Reading an antibody interface on a CpXC domain-containing protein, one edit at a time

The target is a CpXC domain-containing protein from Eubacteriales, which may be shown here as a single domain: MCKNCGQIHFYDRFRSTLQYSHEISKIRGLVDCGDMVVESGTIPLEEVRGEIRGYFRHEVRCTICGQRFAVWLDTSDGSGGLSPLN

The starting antibody, heavy chain then light chain, each numbered straight through from its first residue: VH: QVQLVQSGGEVKKPGASVKVSCKASGYGATLKGISWVRQAPGQGLEWMGWIDADSGDTNYEQKFQGRVTMTTDTSTGTAYMELRSLTSDDTAVYYCARIPIHDDGSPIRLAMFVWGQGTTVTVSS VL: DIQLTQSPDSLAVSLGERATINCKSSQSLFSSDLGKNVLAWYQQKPGQPPKLLIYWASTRKSGVPDRFSGSGSGTDFTLTISSLQAEDVAVYYCQQSYSDLWTFGGGTKVDIK

Folding the sequences together gives this model.
């Protein structure tokens, strides 16, 4: 993985909505500066803020090496994660 | 959020030099690559060149070749653009802008995503 | 050097109507390696730095309202504002980073009629 992608940690499940919020905030910063782009999402990435409630999924791509990632959370059952995509 | 904060405005005499700084700040702030763009009063945008912050490699627009030097200080996260032998035609606002860079140090064919606030340089005769 | 020619130089459009800005390149901006046309659009309001709107000719930067769209390929590109708002009064620039020597178009000033 490139230096940019090496900052991304994978999760089978987030420990809390706070952990999800931290990872989303990191991804948002990378998107804002052009180091990643959003390919799809349930809502605009910039609207994931405040009280985290519902289902969120975003697919992003590293602009440096092209590696794709999915990040998601479902607060109804506590499922979620961050994983690479092929 | 990465932000670029530039040094303050300057007034110079013809023949002098100016050195403008551009500091990256914010979470995860790194320079990556910095492009410099200027804008004379009432005129359009003019690209001057870019620098790779890691390698120090530069690419200058032909009209500035020999008069411009772009450098970085990675320990402080600061880029510099020095323009020498100033004339009144160099009166402009000077912007820095962050550009994505490949791992091999080459610019990605993208765009300028984050811009500094601009530095006004006035060259009075 | 790749020259970018914008038209018109200035444009007055009624609030809520469509504004169309053209950018013509002296040579193709299509990168076969990327599968993208390497052209960007910026908005600049007085006293502010430029703000990126569109890259790769048609990809909207995150957070940019969807009334802004880019189209075109090869040498001919268009920025469209589908329903002009008061806050869209600005100068708009196209820019290519296809070559090693980057260039901007001359700009198009958009005003409310």
């Amino acid at each position: 993985m490139c230096k940019n992608c090496g900052q991304i940690h994978f999760y089978d499940r987030f420990r809390s909505t706070l952990q999800y919020s931290h990872e989303i905030s990191k991804i948002r910063g990378l998107v804002d500066c052009g180091d990643m782009v959003v390919e799809s999402g349930t809502i605009p990435l910039e609207e994931v803020r405040g009280e985290i409630r519902g289902y969120f999924r975003h697919e992003v791509r590293c602009t440096i090496c092209g590696q794709r990632f999915a990040v998601w959370l479902d607060t109804s059952d506590g499922s979620g994660g961050l994983s690479p995509l092929n | 959020q990465v932000q670029l904060v530039q040094s303050g405005g300057e007034v110079k005499k013809p023949g002098a030099s100016v050195k403008v700084s551009c500091k990256a700040s914010g979470y995860g702030a790194t320079l990556k690559g910095i492009s410099w763009v200027r804008q004379a009063p009432g005129q359009g945008l003019e690209w001057m060149g870019w620098i790779d912050a890691d390698s120090g490699d530069t690419n200058y627009e032909q009209k500035f070749q020999g008069r411009v030097t772009m450098t970085t200080d990675t320990s402080t996260g600061t880029a510099y653009m020095e323009l020498r032998s100033l004339t009144s035609d160099d009166t402009a606002v000077y912007y820095c802008a962050r550009i994505p860079i490949h791992d091999d140090g080459s610019p990605i064919r993208l765009a300028m995503f984050v811009w500094g606030q601009g530095t006004t340089v006035t060259v009075s005769s | 050097d790749i020259q970018l020619t914008q038209s018109p130089d200035s444009l007055a459009v009624s609030l809520g109507e469509r504004a169309t800005i053209n950018c013509k390149s002296s040579q193709s901006l299509f990168s076969s390696d990327l599968g993208k046309n390497v052209l960007a659009w910026y908005q600049q309001k007085p006293g502010q730095p430029p703000k990126l709107l569109i890259y790769w000719a048609s990809t909207r930067k995150s957070g940019v309202p969807d009334r802004f769209s880019g189209s075109g390929s090869g040498t001919d590109f268009t920025l469209t504002i589908s329903s002009l708002q008061a806050e869209d009064v600005a100068v708009y620039y196209c820019q290519q980073s296809y070559s090693d020597l980057w260039t901007f178009g001359g700009g198009t000033k958009v005003d409310i009629k």

Everything below is computed, not measured: a structure prediction model supplied both the poses and the verdicts, and no assay has tested any of these antibodies.

The first candidate carried heavy D103V/light S62R. For this variant, predicted affinity for the target fell relative to the template, which here was the starting antibody. Heavy D103 sits in CDR-H3 and light S62 in CDR-L2. The model could not place the antibody reliably on the target before or after the edits, so no contact explains the drop. The pair swapped an acidic side chain for a greasy one and a small polar one for a long, positively charged one, and the two effects cannot be separated.

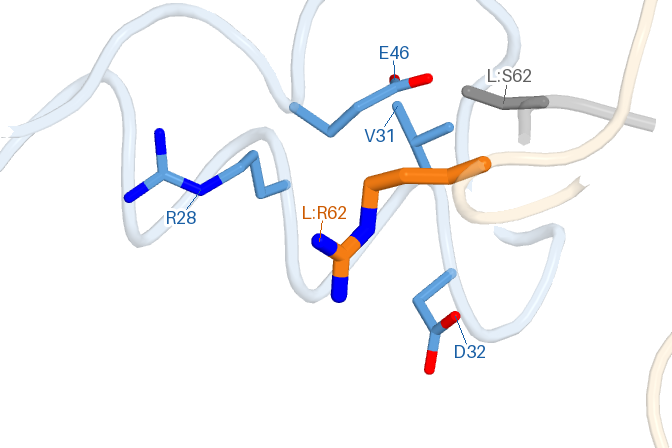
Light S62R with target residues R28, V31, D32 and E46; the old side chain is gray, the new one orange and the target blue. Dashes in these pictures mark polar contacts in a single prediction; the description keeps to bonds found in a majority of the models.

Next came heavy Y27N, in CDR-H1, again made on the starting antibody. Y27N is worth a look, because it was predicted to impair binding to the target. The edit replaced a large aromatic ring with a small polar amide. There was still no trustworthy pose on either side of the change, so the contacts cannot say why the candidate slipped.

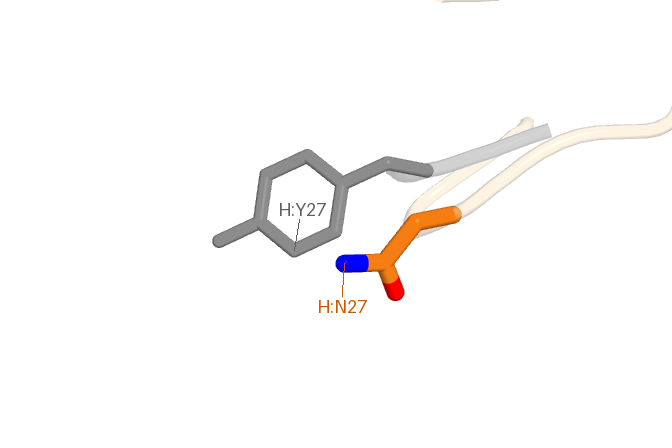
Heavy Y27N, with the old binder laid onto the new pose and no target residue close enough to be drawn.

The following candidate paired heavy Y27V with light S62M. With these edits, the binder likely ranked far above the template, and it became the new template. A confident pose now appeared. In it, light M62 lay against target residues R28, V31, D32, L45 and E46, while heavy V27 made no lasting contact with the target. A plausible reading is that methionine's long, nonpolar side chain covers V31 and L45 in a way that short, polar serine could not. Still, the edits arrived together, so the gain belongs to the pair.

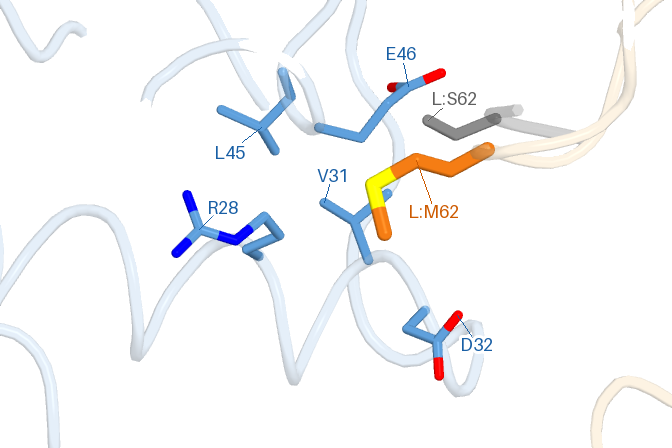
Light S62M beside target residues R28, V31, D32, L45 and E46.

Light Y55G/M62V was then tried on that template. Predicted affinity for the target fell, and the template stayed in place. Y55 is a framework residue just before CDR-L2, and its ring had rested on target V37; glycine, with no side chain, left that contact empty. At position 62, the shorter valine touched only target V31, V38 and E46. Elsewhere, light K61 lost its hydrogen bond and salt bridge to target D32, and heavy R98 lost a hydrogen bond to the backbone of C33. New contacts from heavy K32 to target D35 and from heavy D103 to target K3 did not make up the difference. The likely cause is lost nonpolar surface, though the share of each edit is unknown.

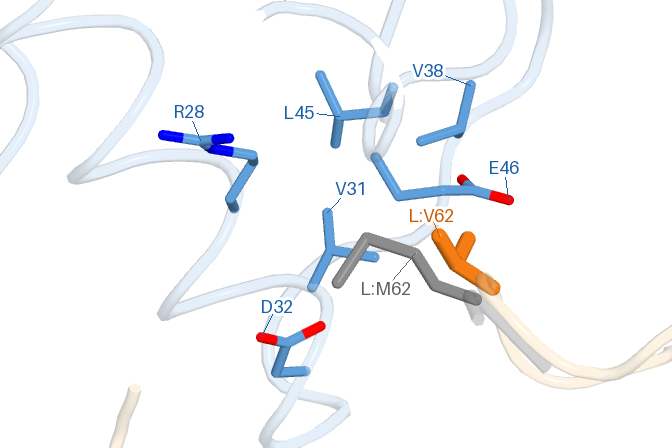
Light M62V beside target residues R28, V31, D32, V38, L45 and E46.

Heavy P100G, in CDR-H3, was a single edit. P100G is worth a look, because it was predicted to improve binding to the target, and it was carried forward. The proline had touched target G34, and the glycine made no steady contact of its own. What appeared instead was a salt bridge between heavy K32 and target D35, a pairing of opposite charges. Glycine is smaller and more flexible than proline, which may have let the surroundings settle differently, but the contacts do not prove it.

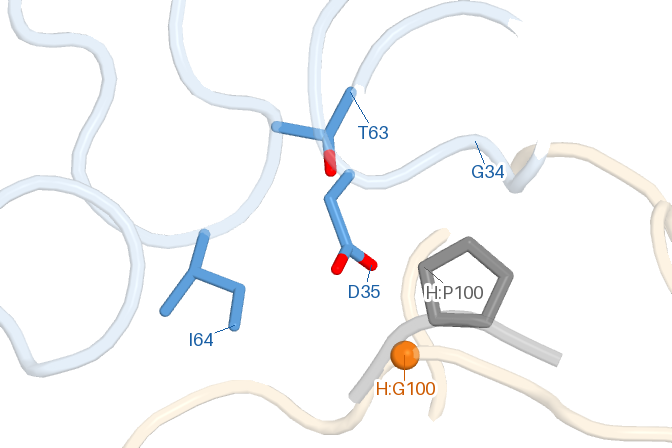
Heavy P100G near target residues G34, D35, T63 and I64.

Heavy R98K/F113L changed two CDR-H3 residues. With these edits, the binder likely ranked far below the template, which was kept. In the template, R98 formed a salt bridge with target D35, and the ring of F113 lay against target C33 and G34. With both replaced, the model no longer produced a reliable pose. Lysine keeps the positive charge, so charge alone may not be enough at 98; equally, the loss of the aromatic ring at 113 may be to blame. The pair does not settle it.

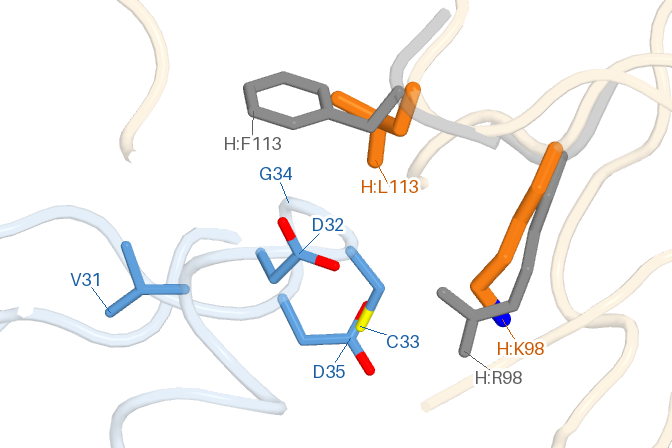
Heavy R98K and F113L, laid onto the earlier design's pose, near target residues V31, D32, C33, G34 and D35.

Another candidate joined heavy I108V, in CDR-H3, to light K61R, in CDR-L2. Predicted affinity rose, and this became the template. Both edits were conservative. Valine at 108 still covered target T63 and I64, and arginine at 61 kept lysine's salt bridge to target D32 and its hydrogen bond to that residue's backbone. Heavy H102 gained a hydrogen bond to the backbone of target I64, while heavy K32 lost its salt bridge with D35. The new H102 contact may have helped, but neither edit can be credited alone.

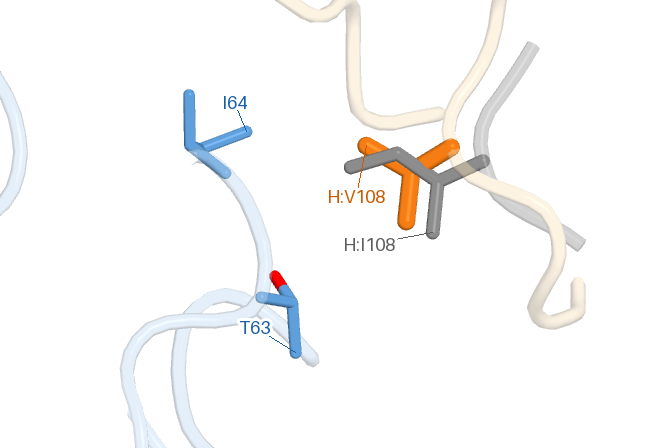
Heavy I108V against target residues T63 and I64.

Heavy R98Q/G100K came next. The pair is worth a look, because it was predicted to impair binding badly, and the template was retained. In the template, R98 held target D35 through a salt bridge and hydrogen-bonded to the backbone of C33. Uncharged glutamine kept only a faint touch on C33. The new lysine at 100 made its own salt bridge to D35, yet this did not rescue the candidate. It seems that a positive charge placed at 100 is no substitute for arginine at 98.

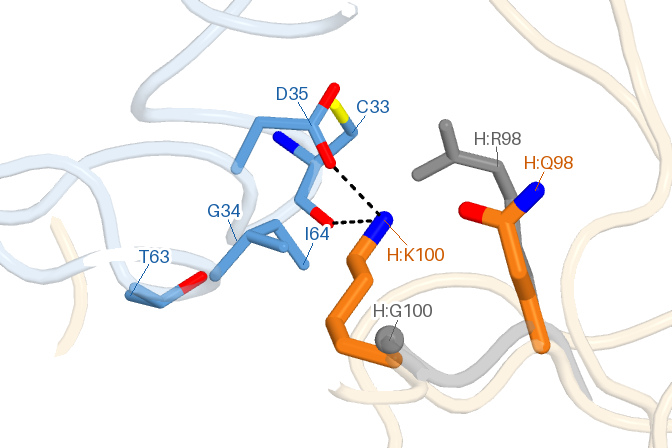
Heavy R98Q and G100K near target residues C33, G34, D35, T63 and I64.

Heavy R98Y/G100K tested the same two positions with a different side chain at 98. The binder likely ranked far below the template, which did not change. Tyrosine rested on target C33 and hydrogen-bonded to D35, and K100 again formed a salt bridge with D35. Contact with this acidic residue was therefore kept, but tyrosine carries no positive charge to pair with it. Heavy V108 also lost its hold on target I64. As before, the two edits cannot be told apart.

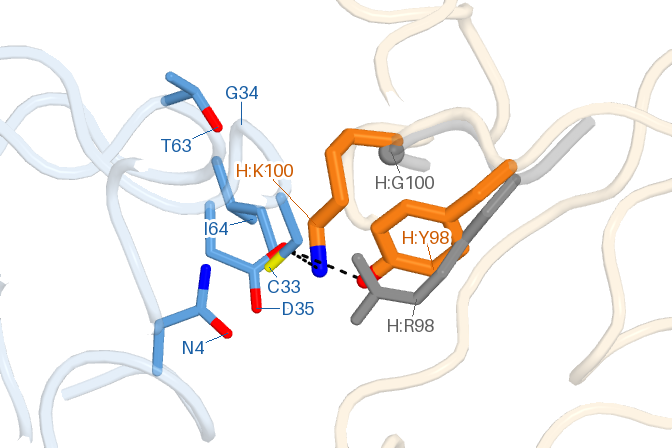
Heavy R98Y and G100K near target residues N4, C33, G34, D35, T63 and I64.

Heavy R98L/F113E followed. Predicted affinity fell steeply, and the template stood. Leucine cannot form the salt bridge that R98 made with target D35, and glutamate put a negative charge where the F113 ring had covered target C33 and G34. The reliable pose disappeared. With acidic D32 and D35 close by on the target, an added negative charge would be expected to sit poorly, though either edit could have done the damage.

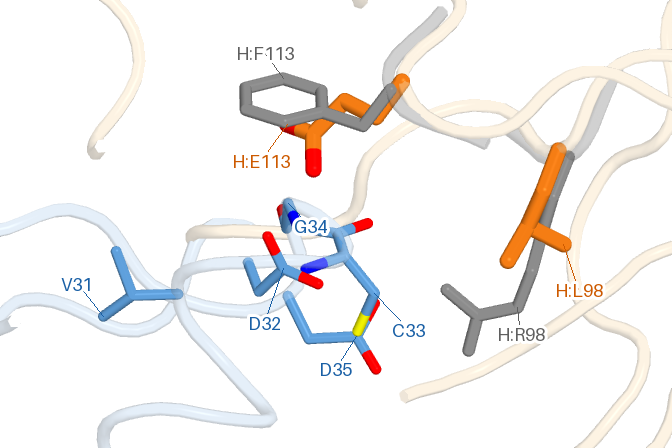
Heavy R98L and F113E, laid onto the earlier design's pose, near target residues V31, D32, C33, G34 and D35.

Heavy L110M/light Y55F altered one CDR-H3 residue and one framework residue. The pair is worth a look, because it was predicted to improve binding, and it was adopted as the template. L110 had touched only target T63; the longer, unbranched M110 reached both T63 and V37. F55 kept the ring's contact with V37 while dropping tyrosine's polar hydroxyl. Both changes suit a nonpolar neighbor such as V37, but the gain is shared between them.

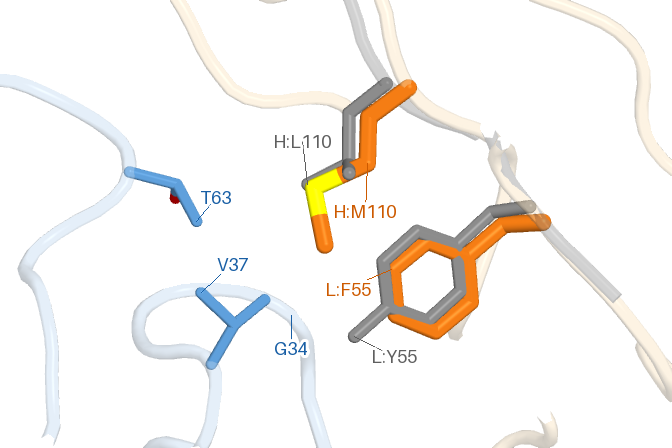
Heavy L110M and light Y55F around target residues G34, V37 and T63.

With heavy H102R/light R61K, the binder likely ranked alongside the template, which was kept. H102 had hydrogen-bonded to the backbone of target I64 and rested against its side chain; R102 only grazed it. Light K61 preserved both the salt bridge and the backbone hydrogen bond to target D32. The simplest inference is that the H102 contacts contribute little, and that either basic residue serves at light 61.

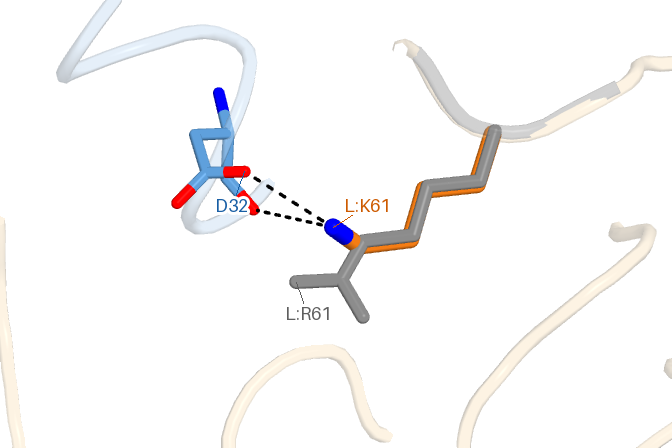
Light R61K beside target residue D32.

Light V38L, in CDR-L1, was made alone. Predicted affinity for the target stayed level, and the template was unchanged. Neither valine nor leucine at this binder position made a steady contact with the target. Both are nonpolar and similar in size, so a flat result is unsurprising.

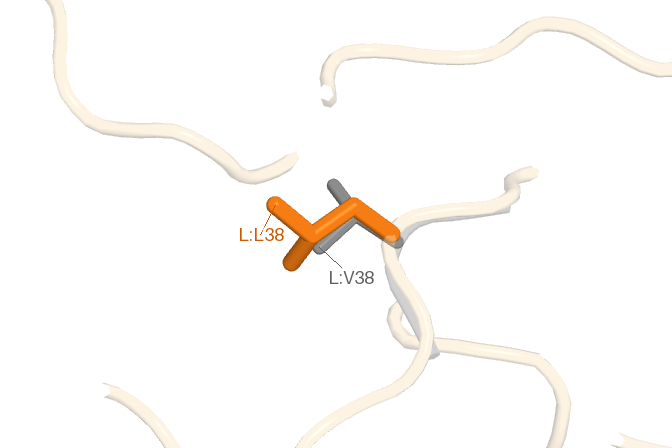
Light V38L, with no target residue close enough to be drawn.

Heavy F113Y was also a single edit. It is worth a look, because it was predicted to impair binding severely, so the template remained. Tyrosine lay against the same target residues as phenylalanine, C33 and G34, so the listed contacts do not explain the loss. The one chemical difference is an added hydroxyl, and that polar group may be poorly tolerated here.

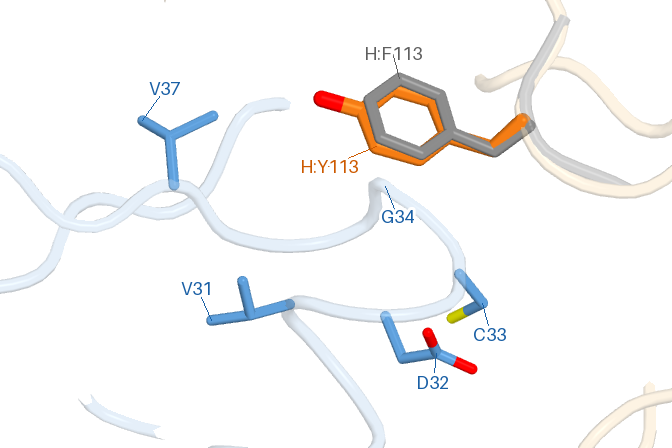
Heavy F113Y near target residues V31, D32, C33, G34 and V37.

With heavy D103V/light R61K, the binder likely ranked below the template, which was kept. K61 again held target D32 by salt bridge and hydrogen bond. D103 had made no steady contact, and V103 merely brushed target I64, while heavy V108 lost its contact with that residue. Since R61K had already appeared in a level candidate, suspicion falls on D103V, perhaps through crowding near I64.

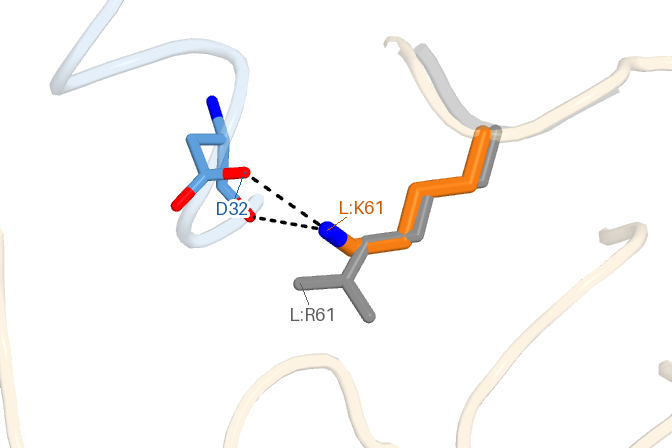
Light R61K beside target residue D32, in the candidate that also carried heavy D103V.

Heavy V114F/light M62Y enlarged one CDR-H3 side chain and put a ring into CDR-L2. Predicted affinity fell sharply, and the template stayed. F114 touched target D32 as well as C33, and heavy R98 gained contacts with C33. Y62, however, lost M62's contacts with target V31 and L45, and the backbone hydrogen bond from light G63 to target E46 vanished. Tyrosine's bulky, partly polar ring may replace flexible methionine poorly, but the V114F edit clouds the reading.

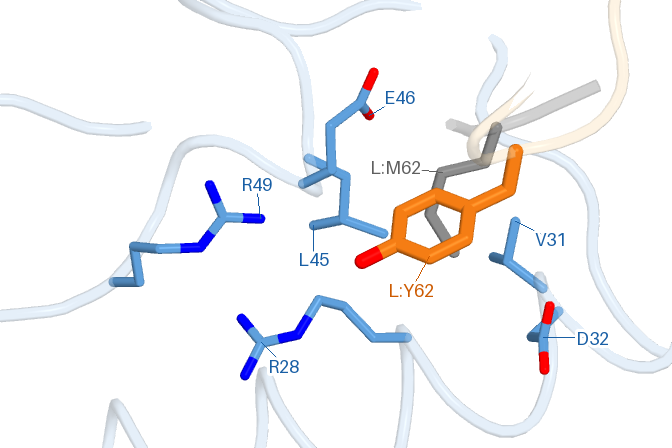
Light M62Y near target residues R28, V31, D32, L45, E46 and R49.

Heavy R98A/F113L is worth a look, because it was predicted to impair binding severely; the template was not replaced. Alanine removed the charge that paired with target D35, leucine removed the ring over C33 and G34, and the reliable pose was lost. The result fits a need for both original side chains without showing which mattered more.

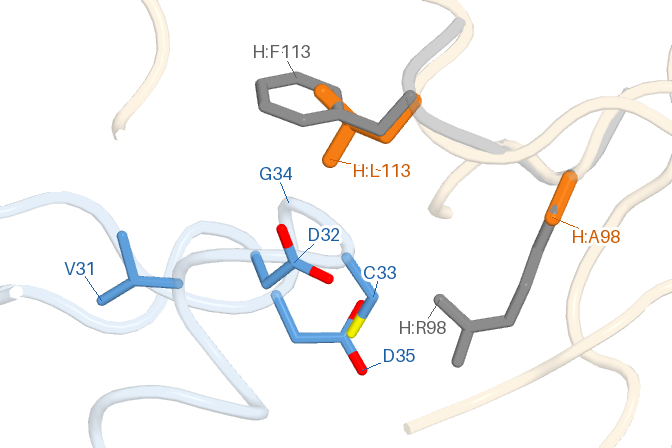
Heavy R98A and F113L, laid onto the earlier design's pose, near target residues V31, D32, C33, G34 and D35.

With heavy A111G/light R61K, the binder likely ranked alongside the template, which again held. Position 111, in CDR-H3, made no steady contact with either residue, and K61 kept its hold on target D32. Light W56 lost its contact with target V37, apparently at little cost.

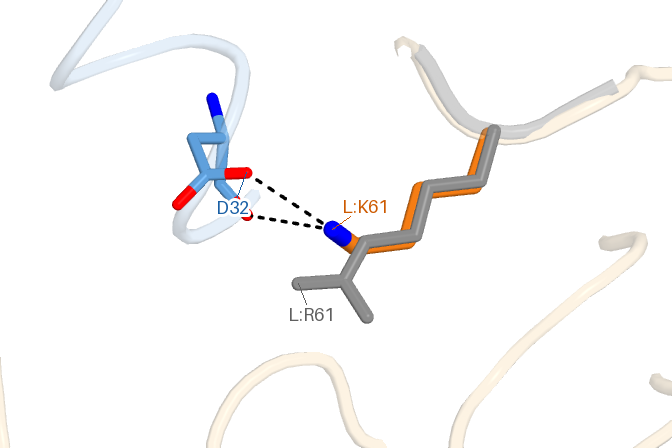
Light R61K beside target residue D32, in the candidate that also carried heavy A111G.

The best design overall is the template that emerged from L110M/Y55F. It carries heavy Y27V, P100G, I108V and L110M with light Y55F, K61R and S62M, and is predicted to bind far better than the starting antibody: VH: QVQLVQSGGEVKKPGASVKVSCKASGVGATLKGISWVRQAPGQGLEWMGWIDADSGDTNYEQKFQGRVTMTTDTSTGTAYMELRSLTSDDTAVYYCARIGIHDDGSPVRMAMFVWGQGTTVTVSS VL: DIQLTQSPDSLAVSLGERATINCKSSQSLFSSDLGKNVLAWYQQKPGQPPKLLIFWASTRRMGVPDRFSGSGSGTDFTLTISSLQAEDVAVYYCQQSYSDLWTFGGGTKVDIK

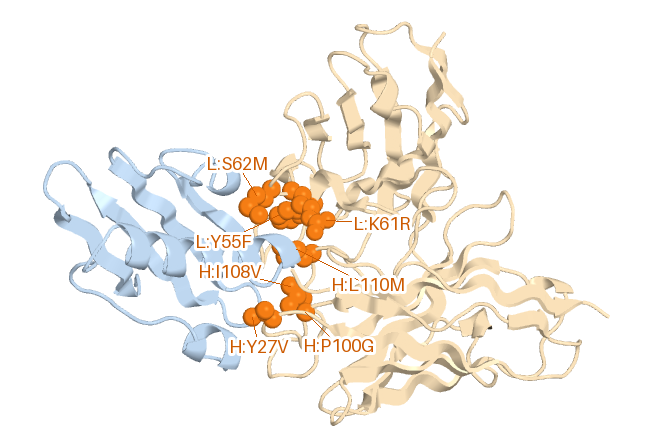
The whole final complex, with the target pale blue, the binder pale orange and the side chains that differ from the start shown as orange spheres.

Taken together, the predictions favor a binder that pairs basic side chains with this target's acidic residues and lays nonpolar ones over the surface between them. At heavy 113 they favor phenylalanine, against target C33 and G34; this is the clearest lesson, because adding only a hydroxyl was predicted to be very costly. At heavy 98 they favor arginine, facing D35. Lysine, glutamine, tyrosine, leucine and alanine all fared far worse there, though always alongside a second edit. Light 61 needs a positive charge for D32, and arginine and lysine look interchangeable.

Light 62 favors methionine, long and nonpolar, across V31 and L45; arginine, valine and tyrosine did worse, each in company. Nonpolar side chains also suit heavy 108, against T63 and I64, and heavy 110, where methionine reaches V37. An aromatic ring at light 55 covers V37 too. Glycine is favored over proline at heavy 100.

What to avoid is a lost ring or an added polar or negative group at heavy 113, and reliance on a lysine at heavy 100 to stand in for R98. Valine at heavy 103 is also best avoided, since both candidates carrying it were predicted to be worse. Heavy 102 and 111 and light 38 appear more forgiving of the changes tried.